User: The target is an HSF-type DNA-binding domain-containing protein from rosids: MAQRSVPAPFLRKTYQLVDDPITDEVISWNENGTSFVVWKTADFAKDLLPTYFKHNNFSSFIRQLNTYVSDH

The starting design is an 84-residue minibinder: SEEAENLALLASFGAALSRFYYVVDSGDASLEELKRAFDIASMVYEYLEKAAEKGNELAKSYASILSKKIEDLRSLIEEKERQQ

The two are predicted to dock like this:
């Protein structure tokens, strides 16, 4: 049974990616930390997604996020 | 539009959840980190509840999940405060 990693690994990687000041020009928290903001979608998909996840597609990242939050 | 609303809901819910798991999975989060995660989750919960009241089913589902995480955080905070 192949699967998606449990929500904790994917979501923990997402936290680390967003919180890293080196990536702030591309993706960061909003002012209160209550949301992600993707400033440069193309750069996020091209440069960051392959590094942290195994793909380079923004829509796939959104679907992945939806899947993990829906699965627990 | 509904599509834009749902994306904003996901971004906020994802932010609260990613912080929750980051803090909880470490096993040694400080009281300050736990309280920040609680405050952020609480703010996101209010946003989700407002959308759920307007009939957004996705927000209703997200709010239900997040309320349980908020309870978990409250318990952890109370336990850590008692360990003087």
């Amino acid at each position: 049974m192949a699967q998606r990693s449990v929500p904790a690994p994917f979501l923990r990687k997402t936290y680390q990616l967003v919180d890293d000041p080196i990536t702030d020009e591309v993706i960061s928290w909003n002012e209160n930390g209550t949301s992600f903001v993707v400033w440069k979608t193309a750069d996020f998909a091209k440069d960051l997604l392959p590094t942290y996840f195994k793909h380079n597609n923004f829509s796939s990242f959104i679907r992945q996020l939806n899947t993990y939050v829906s699965d627990h | 539009s509904e599509e834009a609303e749902n994306l904003a809901l996901l971004a906020s819910f994802g932010a609260a959840l990613s912080r929750f798991y980051y803090v909880v999975d470490s096993g040694d989060a400080s009281l300050e980190e736990l309280k920040r995660a609680f405050d952020i989750a609480s703010m996101v919960y209010e946003y989700l509840e407002k959308a759920a009241e307007k009939g957004n089913e996705l927000a209703k589902s997200y709010a239900s999940i997040l309320s349980k995480k908020i309870e978990d955080l409250r318990s952890l905070i109370e336990e850590k405060e008692r360990q003087q």

How does it sit?

Reply: Binder helix 1 supplies most of the interface, running from target I62 and N66 past W29 and F36 to L11, R12 and Y15. Helix 2 covers the target's G33–T34 loop, and helix 3 reaches target N66 and V69. All structures and outcomes here are a model's predictions, not laboratory measurements. This design is our baseline, and a mutant replaces it only if predicted to bind better.

User: What do L7P and Y62W do together?

Reply: Binder L7 rests on target I62, while Y62 hydrogen-bonds to target N66 and touches V69. The pair is predicted to be neutral. Proline makes no lasting contact and tryptophan keeps only V69, suggesting that the lost interactions are dispensable.

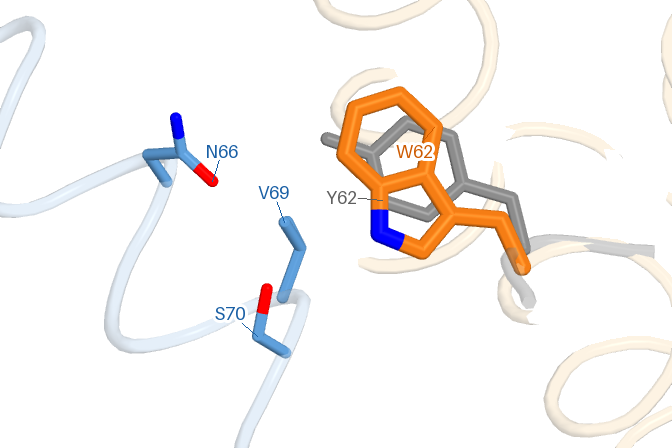
Y62W near target N66 and V69, with the old side chain gray, the new one orange and target residues blue. Only one of the repeated predictions is pictured each time, with dashes for its possible hydrogen bonds; the text follows the consensus of the predictions, so the two can differ.

User: And Y21P with D25E?

Reply: Binder Y21 touches target A8 and L11 and hydrogen-bonds to the H72 backbone; D25 forms a salt bridge with target R12. This mutant is predicted to bind worse. Of those interactions only L11 remains, and binder Y22 loses target Y15 and Q16. Proline may distort helix 1, though neither mutation is isolated here.

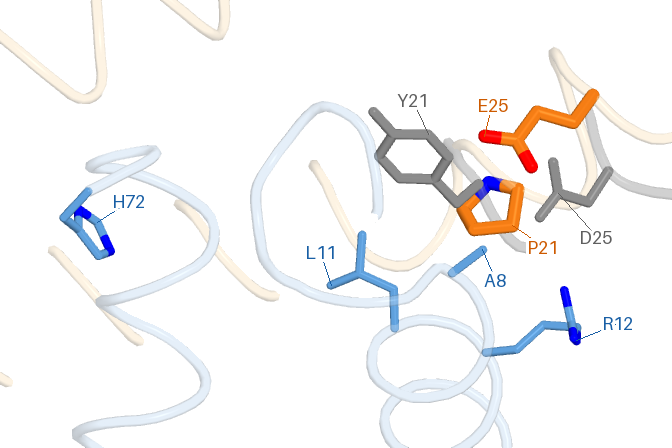
Y21P and D25E beside target A8, L11, R12 and H72.

User: What about I40S?

Reply: Binder I40 covers target G33 and T34. Serine is predicted to be strongly deleterious. It hydrogen-bonds to the G33 backbone, but the packing disappears, as does binder S12's bond to the T34 backbone. This loop probably needs nonpolar cover.

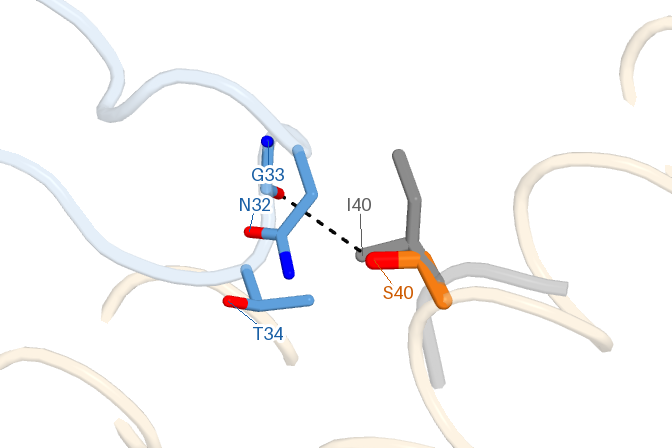
I40S at target N32, G33 and T34.

User: How does L10S fare?

Reply: Binder L10 lies against target L65 and N66. The mutant is predicted to bind worse. Serine hydrogen-bonds to N66, which apparently cannot repay the loss of leucine's hydrophobic surface.

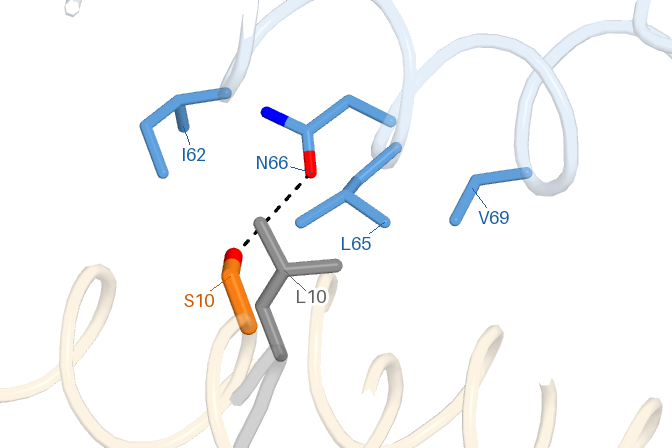
L10S among target I62, L65, N66 and V69.

User: What happens with S18P and Y21F?

Reply: Binder S18 sits against target L11 and Y15, and Y21 meets target A8, L11 and H72. Predicted binding is far worse. The binder cannot be placed reliably, so new contacts are unknown; proline plausibly disrupts the main binding helix.

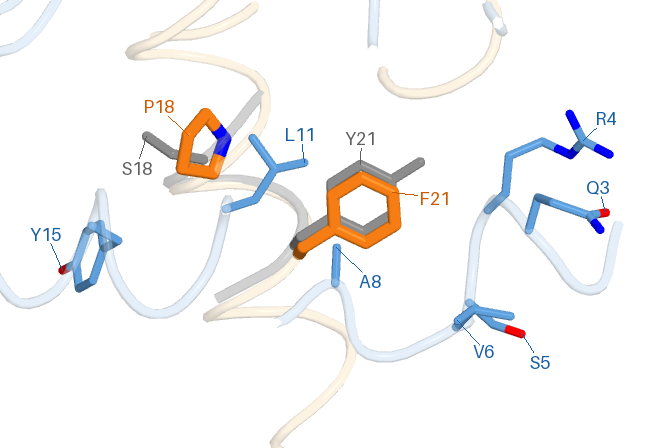
S18P and Y21F with target A8, L11 and Y15.

User: And S18V with Y21L?

Reply: The same binder serine and tyrosine, both touching target L11, are replaced. The pair is predicted to be deleterious. Valine meets target T14, Y15 and F36, leucine keeps only L11, and binder Y22 loses target Q16. Branched valine may crowd its site, though the effects are not separated.

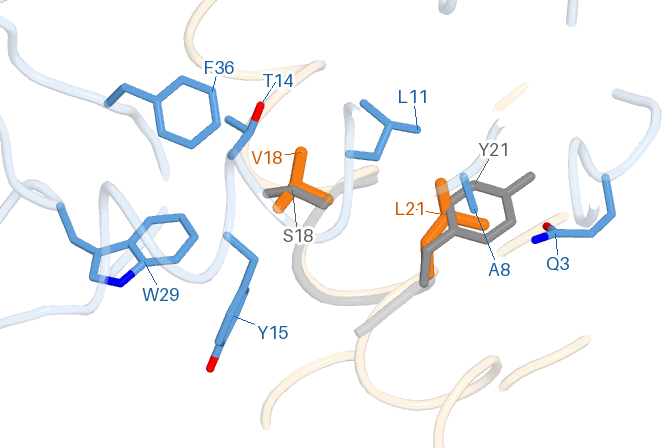
S18V and Y21L near target L11, T14, Y15 and F36.

User: What does S18Q do alone?

Reply: It replaces the small serine beside target L11 and Y15, and is predicted to bind far worse. Glutamine keeps both and adds target T14, but binder A15 loses target F36 and Y22 loses target Q16. Extra bulk here seems to wedge the surfaces apart.

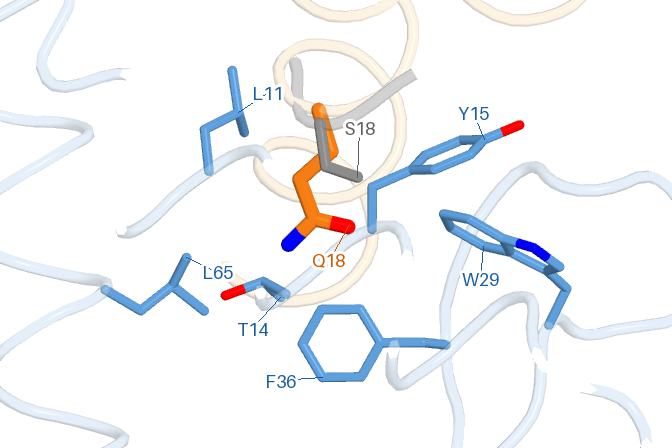
S18Q beside target L11, T14 and Y15.

User: How about L10D with Y22F?

Reply: Binder L10 contacts target L65 and N66, while Y22 lies on target Y15 and Q16. The combination is predicted to be strongly deleterious. No dependable binding arrangement emerges. Burying aspartate's charge is a likely cause, but the missing tyrosine hydroxyl could contribute.

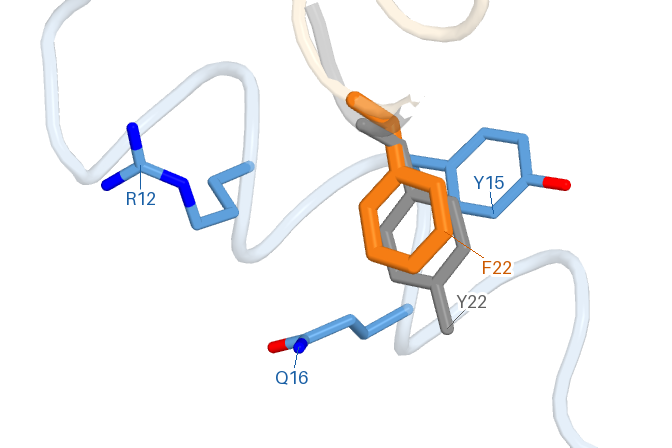
Y22F near target R12, Y15 and Q16.

User: And I65F?

Reply: Binder I65 only grazes target V69. With phenylalanine, the design is predicted to bind worse. The ring reaches target Y68, a gain that does not explain the decline.

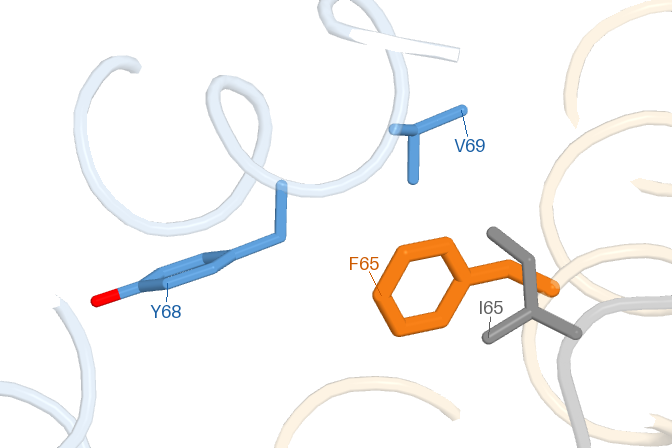
I65F beside target Y68 and V69.

User: What about L7W plus A15F?

Reply: Binder L7 touches target I62, and A15 nestles among target W29, S35 and F36. This mutant is predicted to bind much worse. Its placement is uncertain. Phenylalanine may overfill alanine's space, although tryptophan could share the blame.

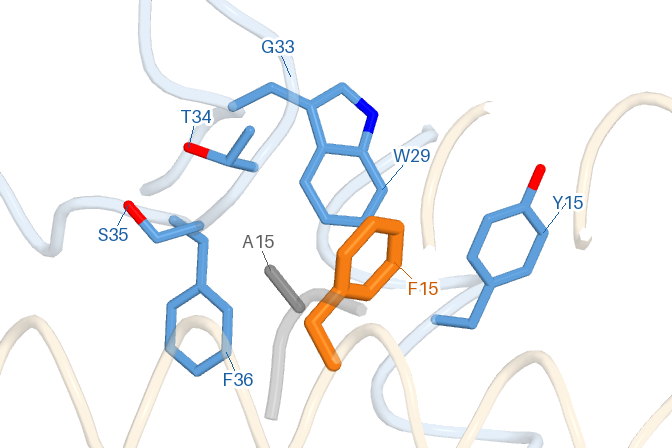
A15F among target W29, S35 and F36.

User: What does R19W change?

Reply: Binder R19 leans on target Y15. The mutation is predicted to be strongly deleterious. Tryptophan adds target W29 and a hydrogen bond to the G33 backbone, but binder A15, S18 and Y22 lose target F36, L11 and Q16, respectively. The rigid ring probably unseats its neighbours.

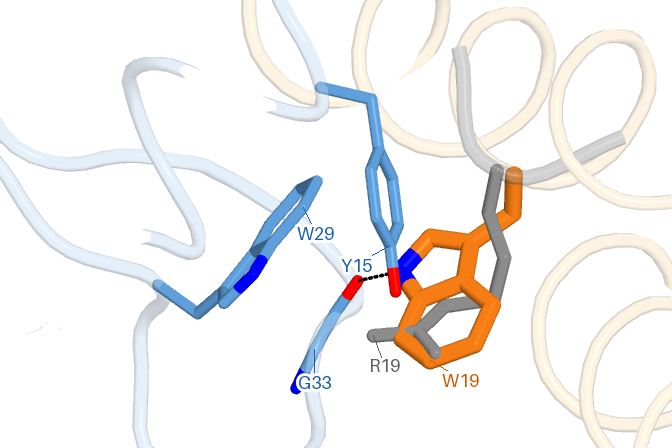
R19W with target Y15, W29 and G33.

User: And L10M with I40V?

Reply: Binder L10 meets target L65 and N66, and I40 covers target G33 and T34. Predicted binding is far worse. Methionine trades L65 for target I62, while valine loses G33. Either site, or both, may need a particular shape as well as hydrophobicity.

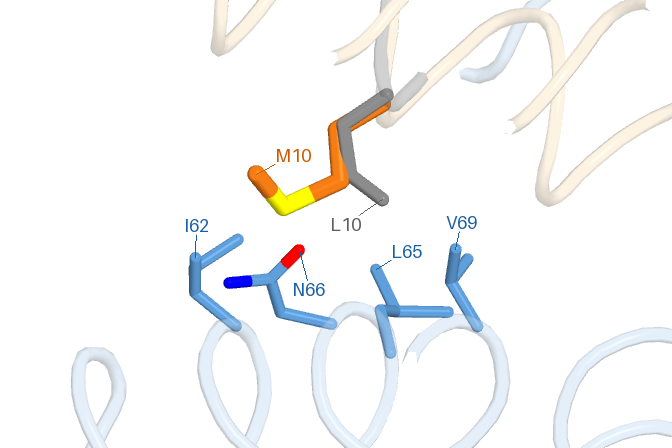
L10M near target I62, L65 and N66.

User: How does Y62A fare?

Reply: Binder Y62 hydrogen-bonds to target N66 and rests on V69. This mutant is predicted to bind better and becomes the baseline. Alanine hardly reaches V69, but binder F13 and L17 gain target Y68, while L17 leaves V69 and A15 leaves target F36. Removing the ring may let helix 1 settle more favorably.

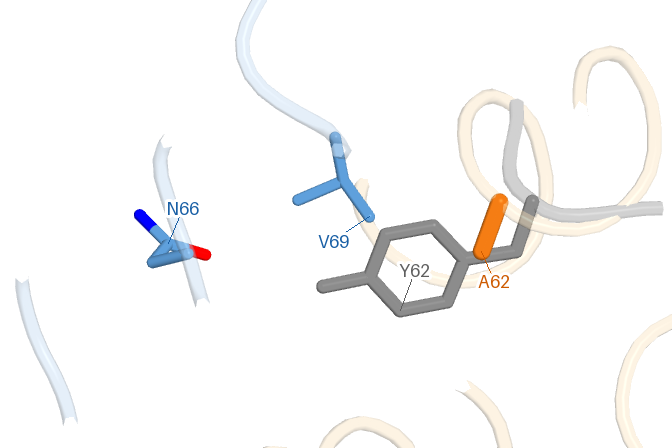
Y62A beside target N66 and V69.

User: What does D25E do on that baseline?

Reply: Binder D25 pairs with target R12. The mutation is predicted to be neutral and is not kept. Glutamate retains the salt bridge, touches target P7 and hydrogen-bonds to the A8 backbone, additions that seem to matter little.

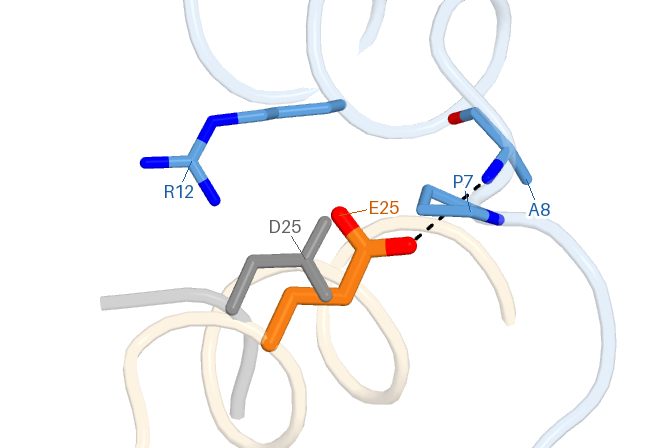
D25E with target P7, A8 and R12.

User: And R19I with I65F?

Reply: Binder R19 lies on target Y15, while I65 skims target Y68 and V69. Together they are predicted to be strongly deleterious. Isoleucine adds target W29 and phenylalanine meets target D71, but binder S18 loses target L11 and I40 loses target G33. As with R19W, replacing flexible arginine may disturb nearby packing, though I65F may also contribute.

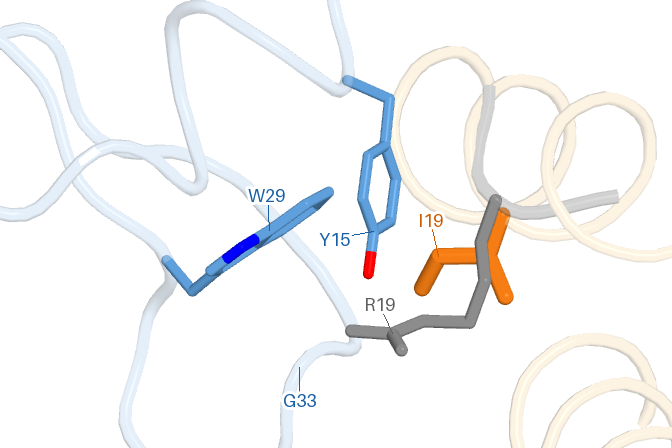
R19I near target Y15, W29 and G33.

User: What about Y21D?

Reply: In this baseline, binder Y21 touches target A8 and L11. Predicted binding is about the same, so tyrosine stays. Aspartate keeps only L11, which binder S18 loses. The ring appears unnecessary, hinting that the accompanying mutations drove the earlier declines involving this position.

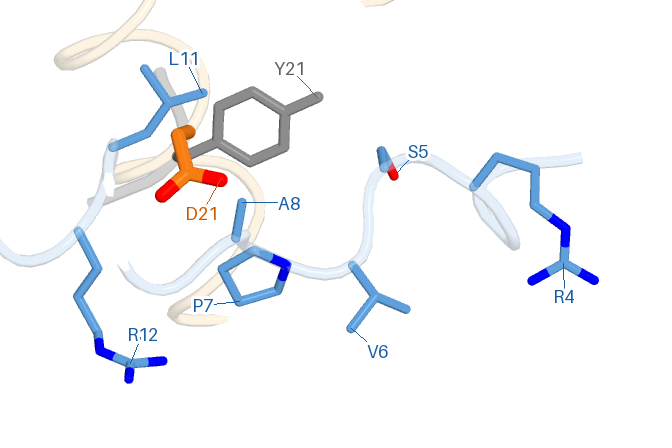
Y21D beside target A8, L11 and R12.

User: And A11L with I65V?

Reply: Binder A11 only brushes target S35 and F36, as I65 does target Y68 and V69. The pair is predicted to be beneficial and joins the baseline. Leucine lies against target F36, with a hydrogen bond between their backbones. Valine touches target D71, which gains a salt bridge with binder K68, while binder A15 regains F36 and A62 meets V69. Leucine may fill spare room while valine lets helix 3 approach, but neither can be credited alone.

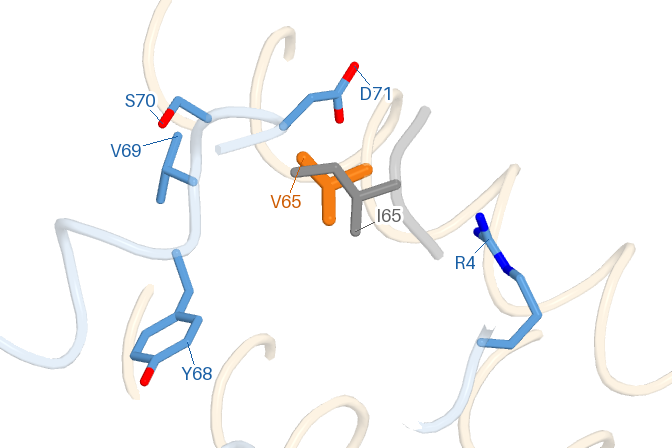
I65V near target Y68, V69 and D71.

User: Which design is best overall?

Reply: The one carrying A11L, Y62A and I65V, which has a confidently modelled interface and is predicted to bind far better than the start: SEEAENLALLLSFGAALSRFYYVVDSGDASLEELKRAFDIASMVYEYLEKAAEKGNELAKSAASVLSKKIEDLRSLIEEKERQQ

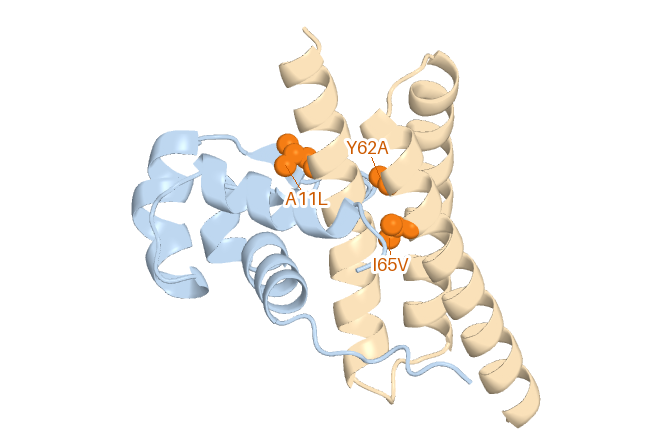
The whole final complex, with the target pale blue, the binder pale orange and the side chains changed by A11L, Y62A and I65V as orange spheres.

User: What does this target want from a binder?

Reply: The predictions favor an unbroken, closely seated helix 1. That means leucine at binder position 10 beside target N66, hydrophobic F13 and L17 against target Y68, small residues at 18 and probably 15, and flexible R19 with Y22 along target Y15. On helix 2, they favor isoleucine at 40 over the target's G33–T34 loop. On helix 3, alanine suits 62, and valine suits 65 when paired with leucine at binder position 11 against target F36. Binder positions 21 and 25 appear more tolerant.

They disfavor polar replacements at binder positions 10 and 40, added bulk at 18, large rings at 19 and 65, and probably proline in the heart of helix 1. An extra contact is seldom expected to help when it costs neighbouring residues theirs.